Design review: a minibinder against a bacterial ArsR family transcriptional regulator

Target sequence: MKKADICDVIEVNAEQAEKISREIEDDETLSNLAETFKALSDPTRIKILQALSMADLCVCDLSYITGMTVSAVSHQLRLLRAMRLVKYERVGRKVFYSLADDHVNLLFKIGLEHVREAG

Starting binder sequence: SKDEEDLKYSKVKLVIMKMLEEISLQSKLPSAAENLRRARGAIPEFTRAIAVLEVRVARARARRGGHHNNN

Backbone model:
């Protein structure tokens, strides 16, 4: 009778696959990473982030730059802060927003460089 | 909790820095060397922060699980 079982015809590089499996991040971390990229996939939020990469800005500044209402900008900033992409500091009577740290700055810089390469 | 959120986002940022490190290693742009140094500099900071936070979160979770043994 013909053998229908081709069990070992396809070879997996088991050593490499096992190494990669041990090094892949857990599902929770990958899900959180996906949510971070989802937050970045919005043109309005990207415009806010780009403005903040250039200067520390208050909500009124961002409202002017983006053409959005102060309320809408505040909402976006709250979302970005919850994702640890921006932070704020009170200076006198004003509250200024900035990118959360140099690592967020680096992500944005490299992302823009990549897009401009038209890769 | 704050520690749990800090842990979550530190892990996300560590993964991102590792991805940016790899991108910078493969890049031929003039900025690649500086980008690589910045990504590499960040990795040990996040790694240490995660180690500390994991201990604190584990301790906090053990206390919550043992609440009926309380004070």
């Amino acid at each position: 009778m013909k053998k229908a079982d081709i069990c070992d015809v396809i070879e997996v590089n088991a050593e490499q696959a096992e190494k990669i499996s041990r090094e892949i991040e857990d599902d929770e971390t990958l899900s959180n990473l996906a949510e971070t990229f989802k937050a970045l996939s919005d043109p309005t939020r990207i415009k806010i982030l780009q403005a903040l990469s250039m200067a520390d800005l208050c909500v009124c500044d961002l409202s002017y730059i983006t053409g959005m209402t102060v309320s809408a900008v505040s909402h976006q900033l709250r979302l970005l802060r919850a994702m640890r992409l921006v932070k704020y500091e009170r200076v006198g009577r004003k509250v200024f927003y900035s990118l959360a740290d140099d690592h967020v700055n680096l992500l944005f810089k490299i992302g823009l460089e990549h897009v401009r390469e038209a890769g | 909790s704050k520690d749990e959120e800090d842990l979550k986002y530190s892990k996300v940022k560590l993964v991102i820095m590792k991805m940016l490190e790899e991108i910078s290693l493969q890049s031929k742009l003039p900025s690649a060397a500086e980008n690589l140094r910045r990504a590499r500099g960040a990795i040990p900071e996040f790694t240490r922060a995660i180690a500390v936070l994991e201990v604190r979160v584990a301790r906090a979770r053990a206390r919550r699980g043992g609440h009926h043994n309380n004070n």

The site on this regulator is mostly helical, with hydrophobic residues such as L33, L106, L107 and I110 alongside charged ones such as E25, R84 and E113. Helix 1 of the 71-residue binder lies against target N32, L33, M83, R84 and L107, helix 2 follows the target helix from H103 to E113, and both touch H103.

All structures and binding outcomes here come from computation, not experiment. Each round makes one change to the best design so far.

Round 1. D6→W replaces a binder aspartate in helix 1 that forms a salt bridge with target R84. The predicted consequence for complex formation is a large loss, and the change is dropped. No reliable bound arrangement emerges. Tryptophan cannot supply the negative charge that pairs with the arginine, and its bulk may fit poorly.

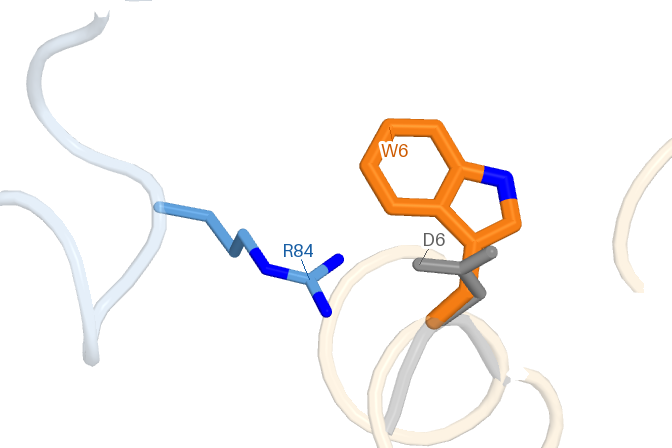
D6→W overlaid on the earlier pose beside target R84, with the old side chain gray, the new one orange and the target blue. In every panel, a dashed line is a polar contact in that particular model; the discussion ignores those that don't recur across predictions.

Round 2. M17→T alters a helix 1 methionine that rests against target H103. Predicted engagement of the target wanes, so methionine stays. Threonine only grazes H103, which gains contact with binder K13 and I16 but loses binder A42. The short, branched side chain probably lacks the reach to fill this space.

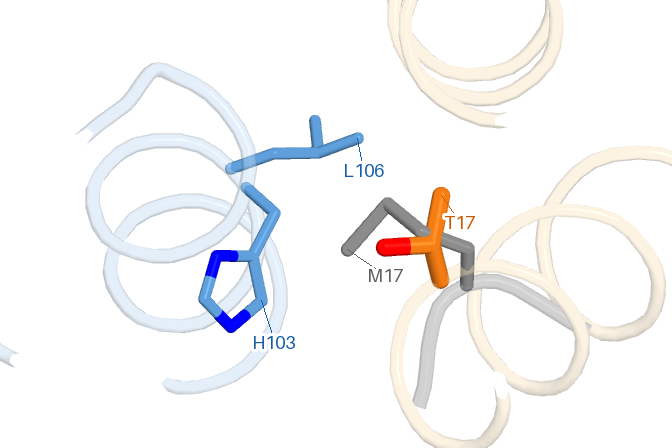
M17→T with target H103 and L106.

Round 3. K11→E reverses the charge of a helix 1 residue that just brushes target T29. This binder should bind far less avidly than the best design so far, and is set aside. It cannot be placed with confidence. So faint a contact hardly explains the loss, but repulsion from nearby target D26, D27 and E28 might.

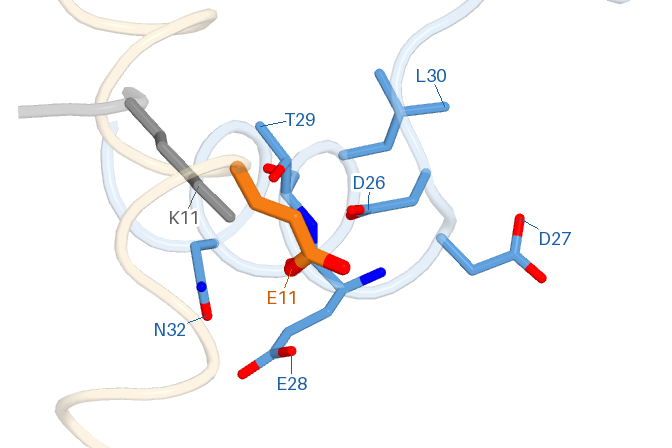
K11→E overlaid on the earlier pose, near target D26, D27, E28 and T29.

Round 4. K8→Q neutralizes a helix 1 lysine lying against target N32. The computed effect on binding is unfavorable, and lysine is retained. Glutamine hydrogen-bonds to N32 and touches target E28. New polar contacts form elsewhere, but binder Y9 loses its packing with target M83, and binder K13 and R38 lose hydrogen bonds. The rearrangement seems to cost more than it returns.

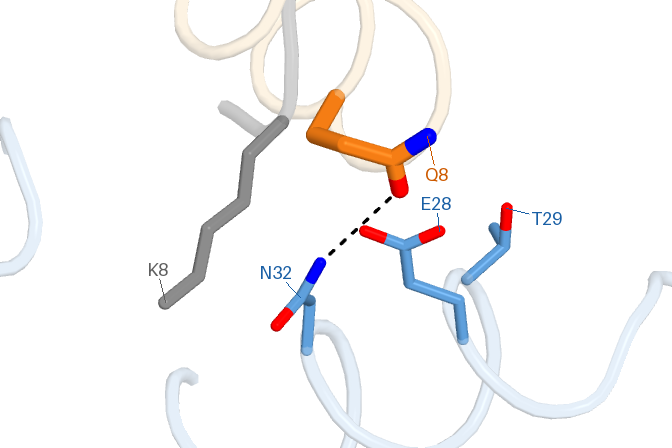
K8→Q with target E28, T29 and N32.

Round 5. V15→K puts a positive charge in helix 1 where valine touches target E25. The complex is likely far looser than with the best design so far, so valine stays. No dependable pose is found, despite the apparent chance of a salt bridge. Lysine may be too long and polar beside target L30 and L33.

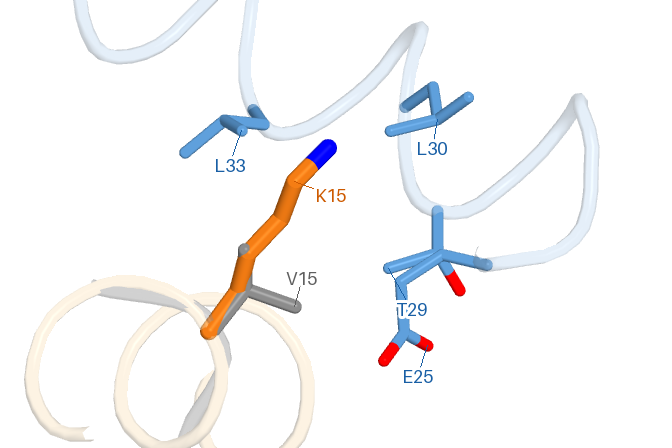
V15→K overlaid on the earlier pose, near target E25, T29, L30 and L33.

Round 6. N35→L replaces a helix 2 asparagine that sits against target L106 and I110 and hydrogen-bonds to target K109 and E113. The modelled result is a large loss in complex formation, and the change is discarded. The binder's placement becomes uncertain. Leucine is similar in size, which suggests that the amide's hydrogen bonds are what is missed.

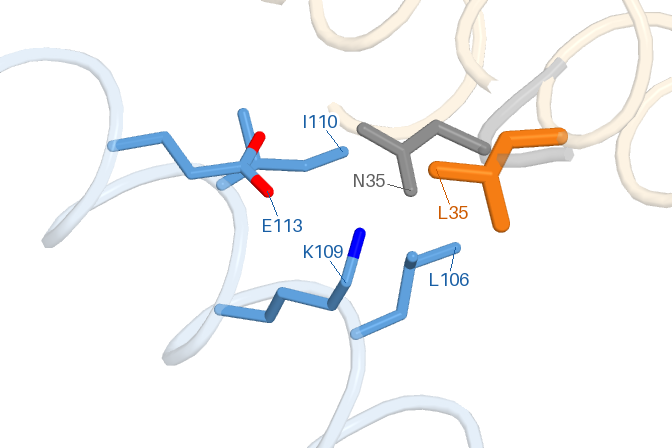
N35→L overlaid on the earlier pose, among target L106, K109, I110 and E113.

Round 7. Y9→F removes the hydroxyl from a helix 1 tyrosine that lies on target M83 and R84 and hydrogen-bonds to the backbone of target A82. Predicted engagement intensifies, and the change is carried forward. The ring keeps its packing, although the A82 bond goes, as does the one from binder K13 to the R84 backbone. The hydroxyl's bond may not have repaid the cost of shedding water.

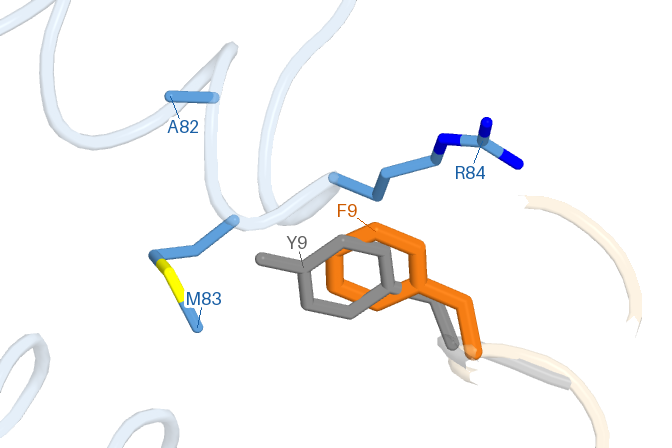
Y9→F with target A82, M83 and R84.

Round 8. F46→G removes a helix 2 ring that presses on target H103. The variant should bind far less avidly than the best design so far, and is not kept. Glycine makes no lasting contact; binder K13 and I16 now touch H103, and I16 loses target L107. Lost packing and glycine's tendency to destabilize helices may both contribute.

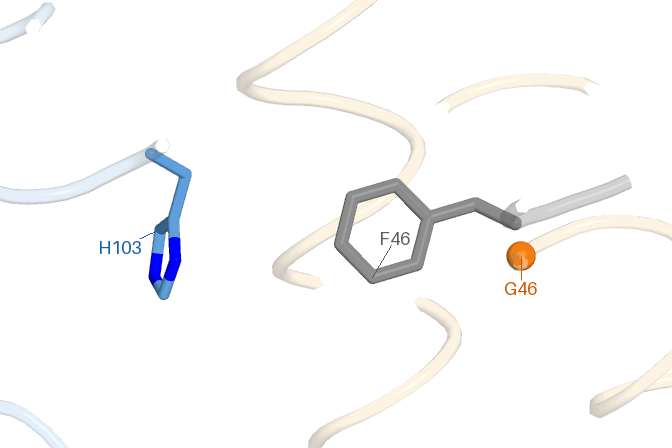
F46→G with target H103.

Round 9. K13→D reverses the charge of a helix 1 lysine salt-bridged to target D101. The predicted effect on binding is strongly unfavorable, and the change is rejected. No convincing complex is modelled. Aspartate plausibly repels D101 and is poorly suited to the nonpolar target residues L85 and V104 nearby.

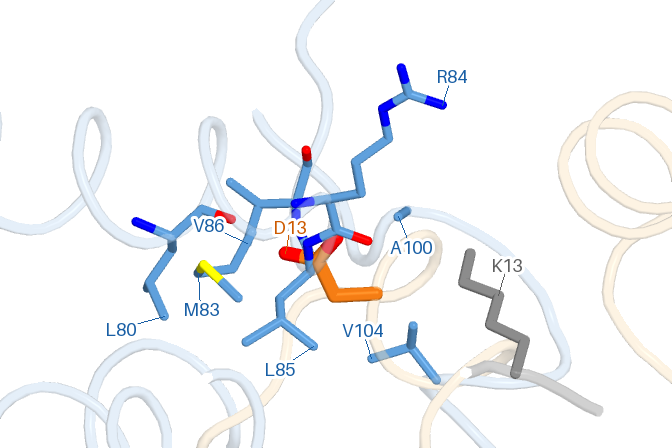
K13→D overlaid on the earlier pose, near target M83, R84, L85 and V104.

Round 10. K18→R exchanges basic residues at a helix 1 position with no persistent target contact. The complex is likely about as tight as with the best design so far, which is left unchanged. Arginine finds no steady partner either, and the conserved charge probably leaves the interface undisturbed.

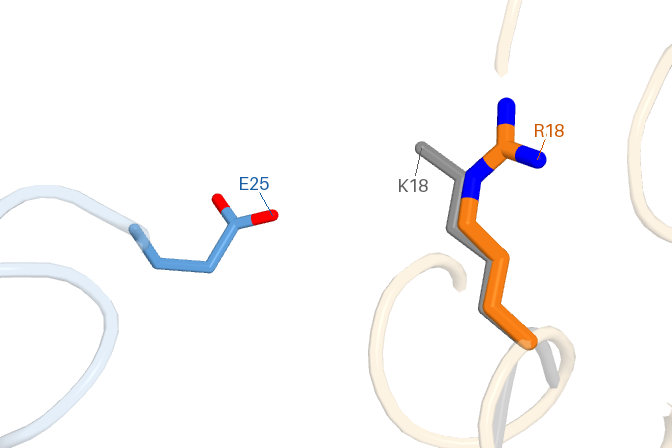
K18→R with target E25.

Round 11. R38→H changes a helix 2 arginine that, in the best design so far, forms a salt bridge with target D102, hydrogen-bonds to N105 and leans on L106, close to the like-charged target K109. The expected consequence is a large loss of binding, so arginine stays. The variant has no trustworthy pose. Histidine, shorter and mostly neutral, probably cannot maintain those polar contacts.

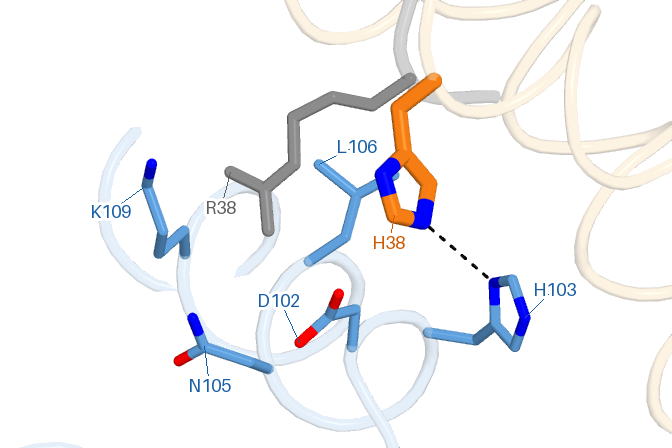
R38→H with target D102, N105, L106 and K109.

Round 12. E5→Y places a ring early in helix 1, where glutamate scarcely reaches target R84. Modelled engagement weakens, and the change is dropped. Yet tyrosine settles against R84 and hydrogen-bonds to the backbone of target A82, so the contacts do not explain the result. Longer-range attraction between glutamate and R84 may matter.

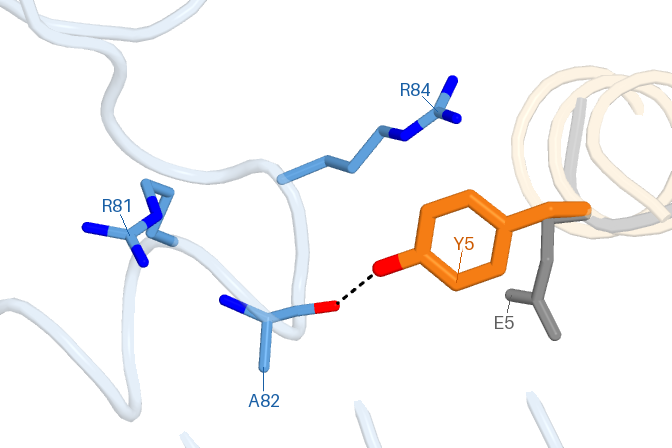
E5→Y with target R81, A82 and R84.

Round 13. R38→Y substitutes a large aromatic residue for the helix 2 arginine that contacts target D102, N105 and L106. This binder should bind much less avidly than the best design so far, and is set aside. Its position on the target is unresolved. As with histidine, a ring seems a poor substitute for arginine's flexible reach and charged tip.

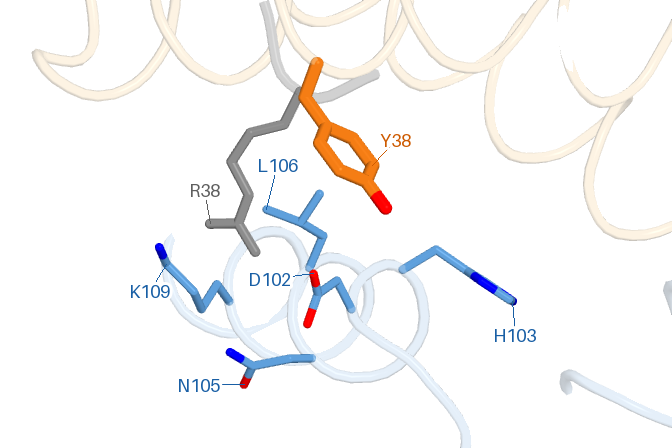
R38→Y with target D102, N105, L106 and K109.

Round 14. K13→W puts a large aromatic residue in place of the helix 1 lysine paired with target D101. The computed effect on binding is favorable, and the change is carried forward alongside Y9→F. The salt bridge disappears, and tryptophan nestles against target L85, H103, V104 and L107. Covering this largely nonpolar patch apparently outweighs the ion pair, whereas aspartate offers neither benefit.

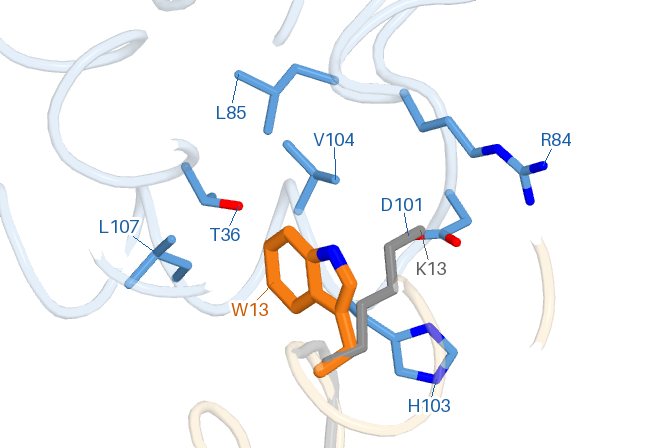
K13→W with target L85, D101, H103, V104 and L107.

Round 15. M17→Y enlarges the helix 1 residue resting on target H103. The complex is likely much looser than with the best design so far, so methionine remains. Tyrosine hydrogen-bonds to H103 and touches both it and target L106, while binder L29 gains target E117. However, binder W13, I16 and L20 lose target L85, L107 and L106, respectively. The rigid ring may wedge the neighboring hydrophobic surfaces apart.

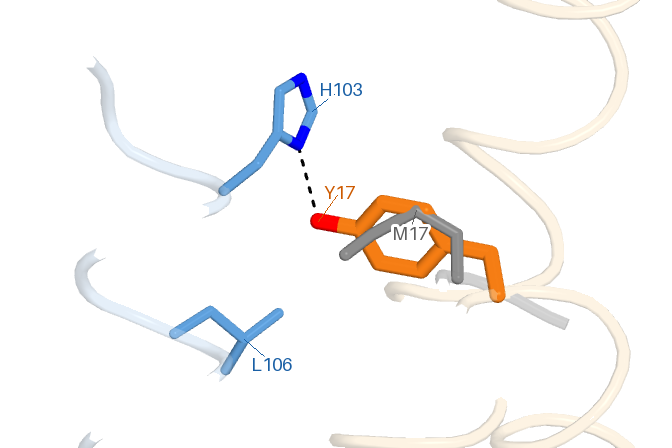
M17→Y with target H103 and L106.

Round 16. F9→D swaps the helix 1 ring lying on target M83 and R84 for a small acid. The predicted consequence for complex formation is a large loss, and phenylalanine is kept. No credible bound structure results. Any attraction to R84 seems unable to replace the aromatic packing that both tyrosine and phenylalanine provide.

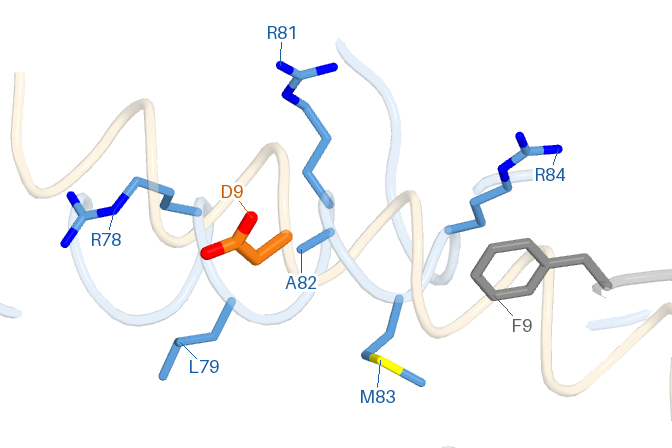
F9→D overlaid on the earlier pose, near target R81, A82, M83 and R84.

The best design overall carries Y9→F and K13→W. It is predicted to bind far better than the starting binder, and its interface is modelled with confidence.

Final binder sequence: SKDEEDLKFSKVWLVIMKMLEEISLQSKLPSAAENLRRARGAIPEFTRAIAVLEVRVARARARRGGHHNNN

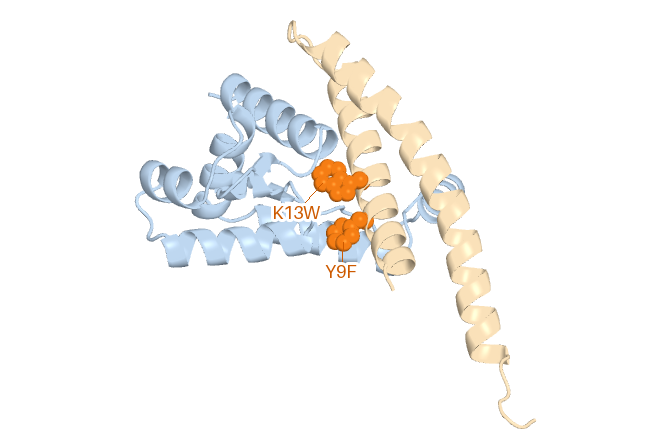
The whole final complex, with the target pale blue, the binder pale orange and the changed side chains F9 and W13 as orange spheres.

Against this target, the predictions favor a hydrophobic face on helix 1: phenylalanine at binder position 9 over target M83 and R84, and tryptophan at 13 against target L85, H103, V104 and L107. Target H103 appears well served by the flexible binder M17 and the ring of binder F46. Binder V15 is preferred to lysine, while binder V12, I16 and L20 complete the face but are untested.

Around that face, the predictions favor matched polar groups: an acid at binder position 6 for target R84, an amide at 35 for target K109 and E113, and arginine at 38 for target D102 and N105. They argue against acids at binder positions 9, 11 and 13, a short or bulky residue at 17, glycine at 46, and the rings or leucine tried at 6, 35 and 38. They also disfavor tyrosine at 5 and glutamine at 8, where a new hydrogen bond is not enough to improve the interface as a whole.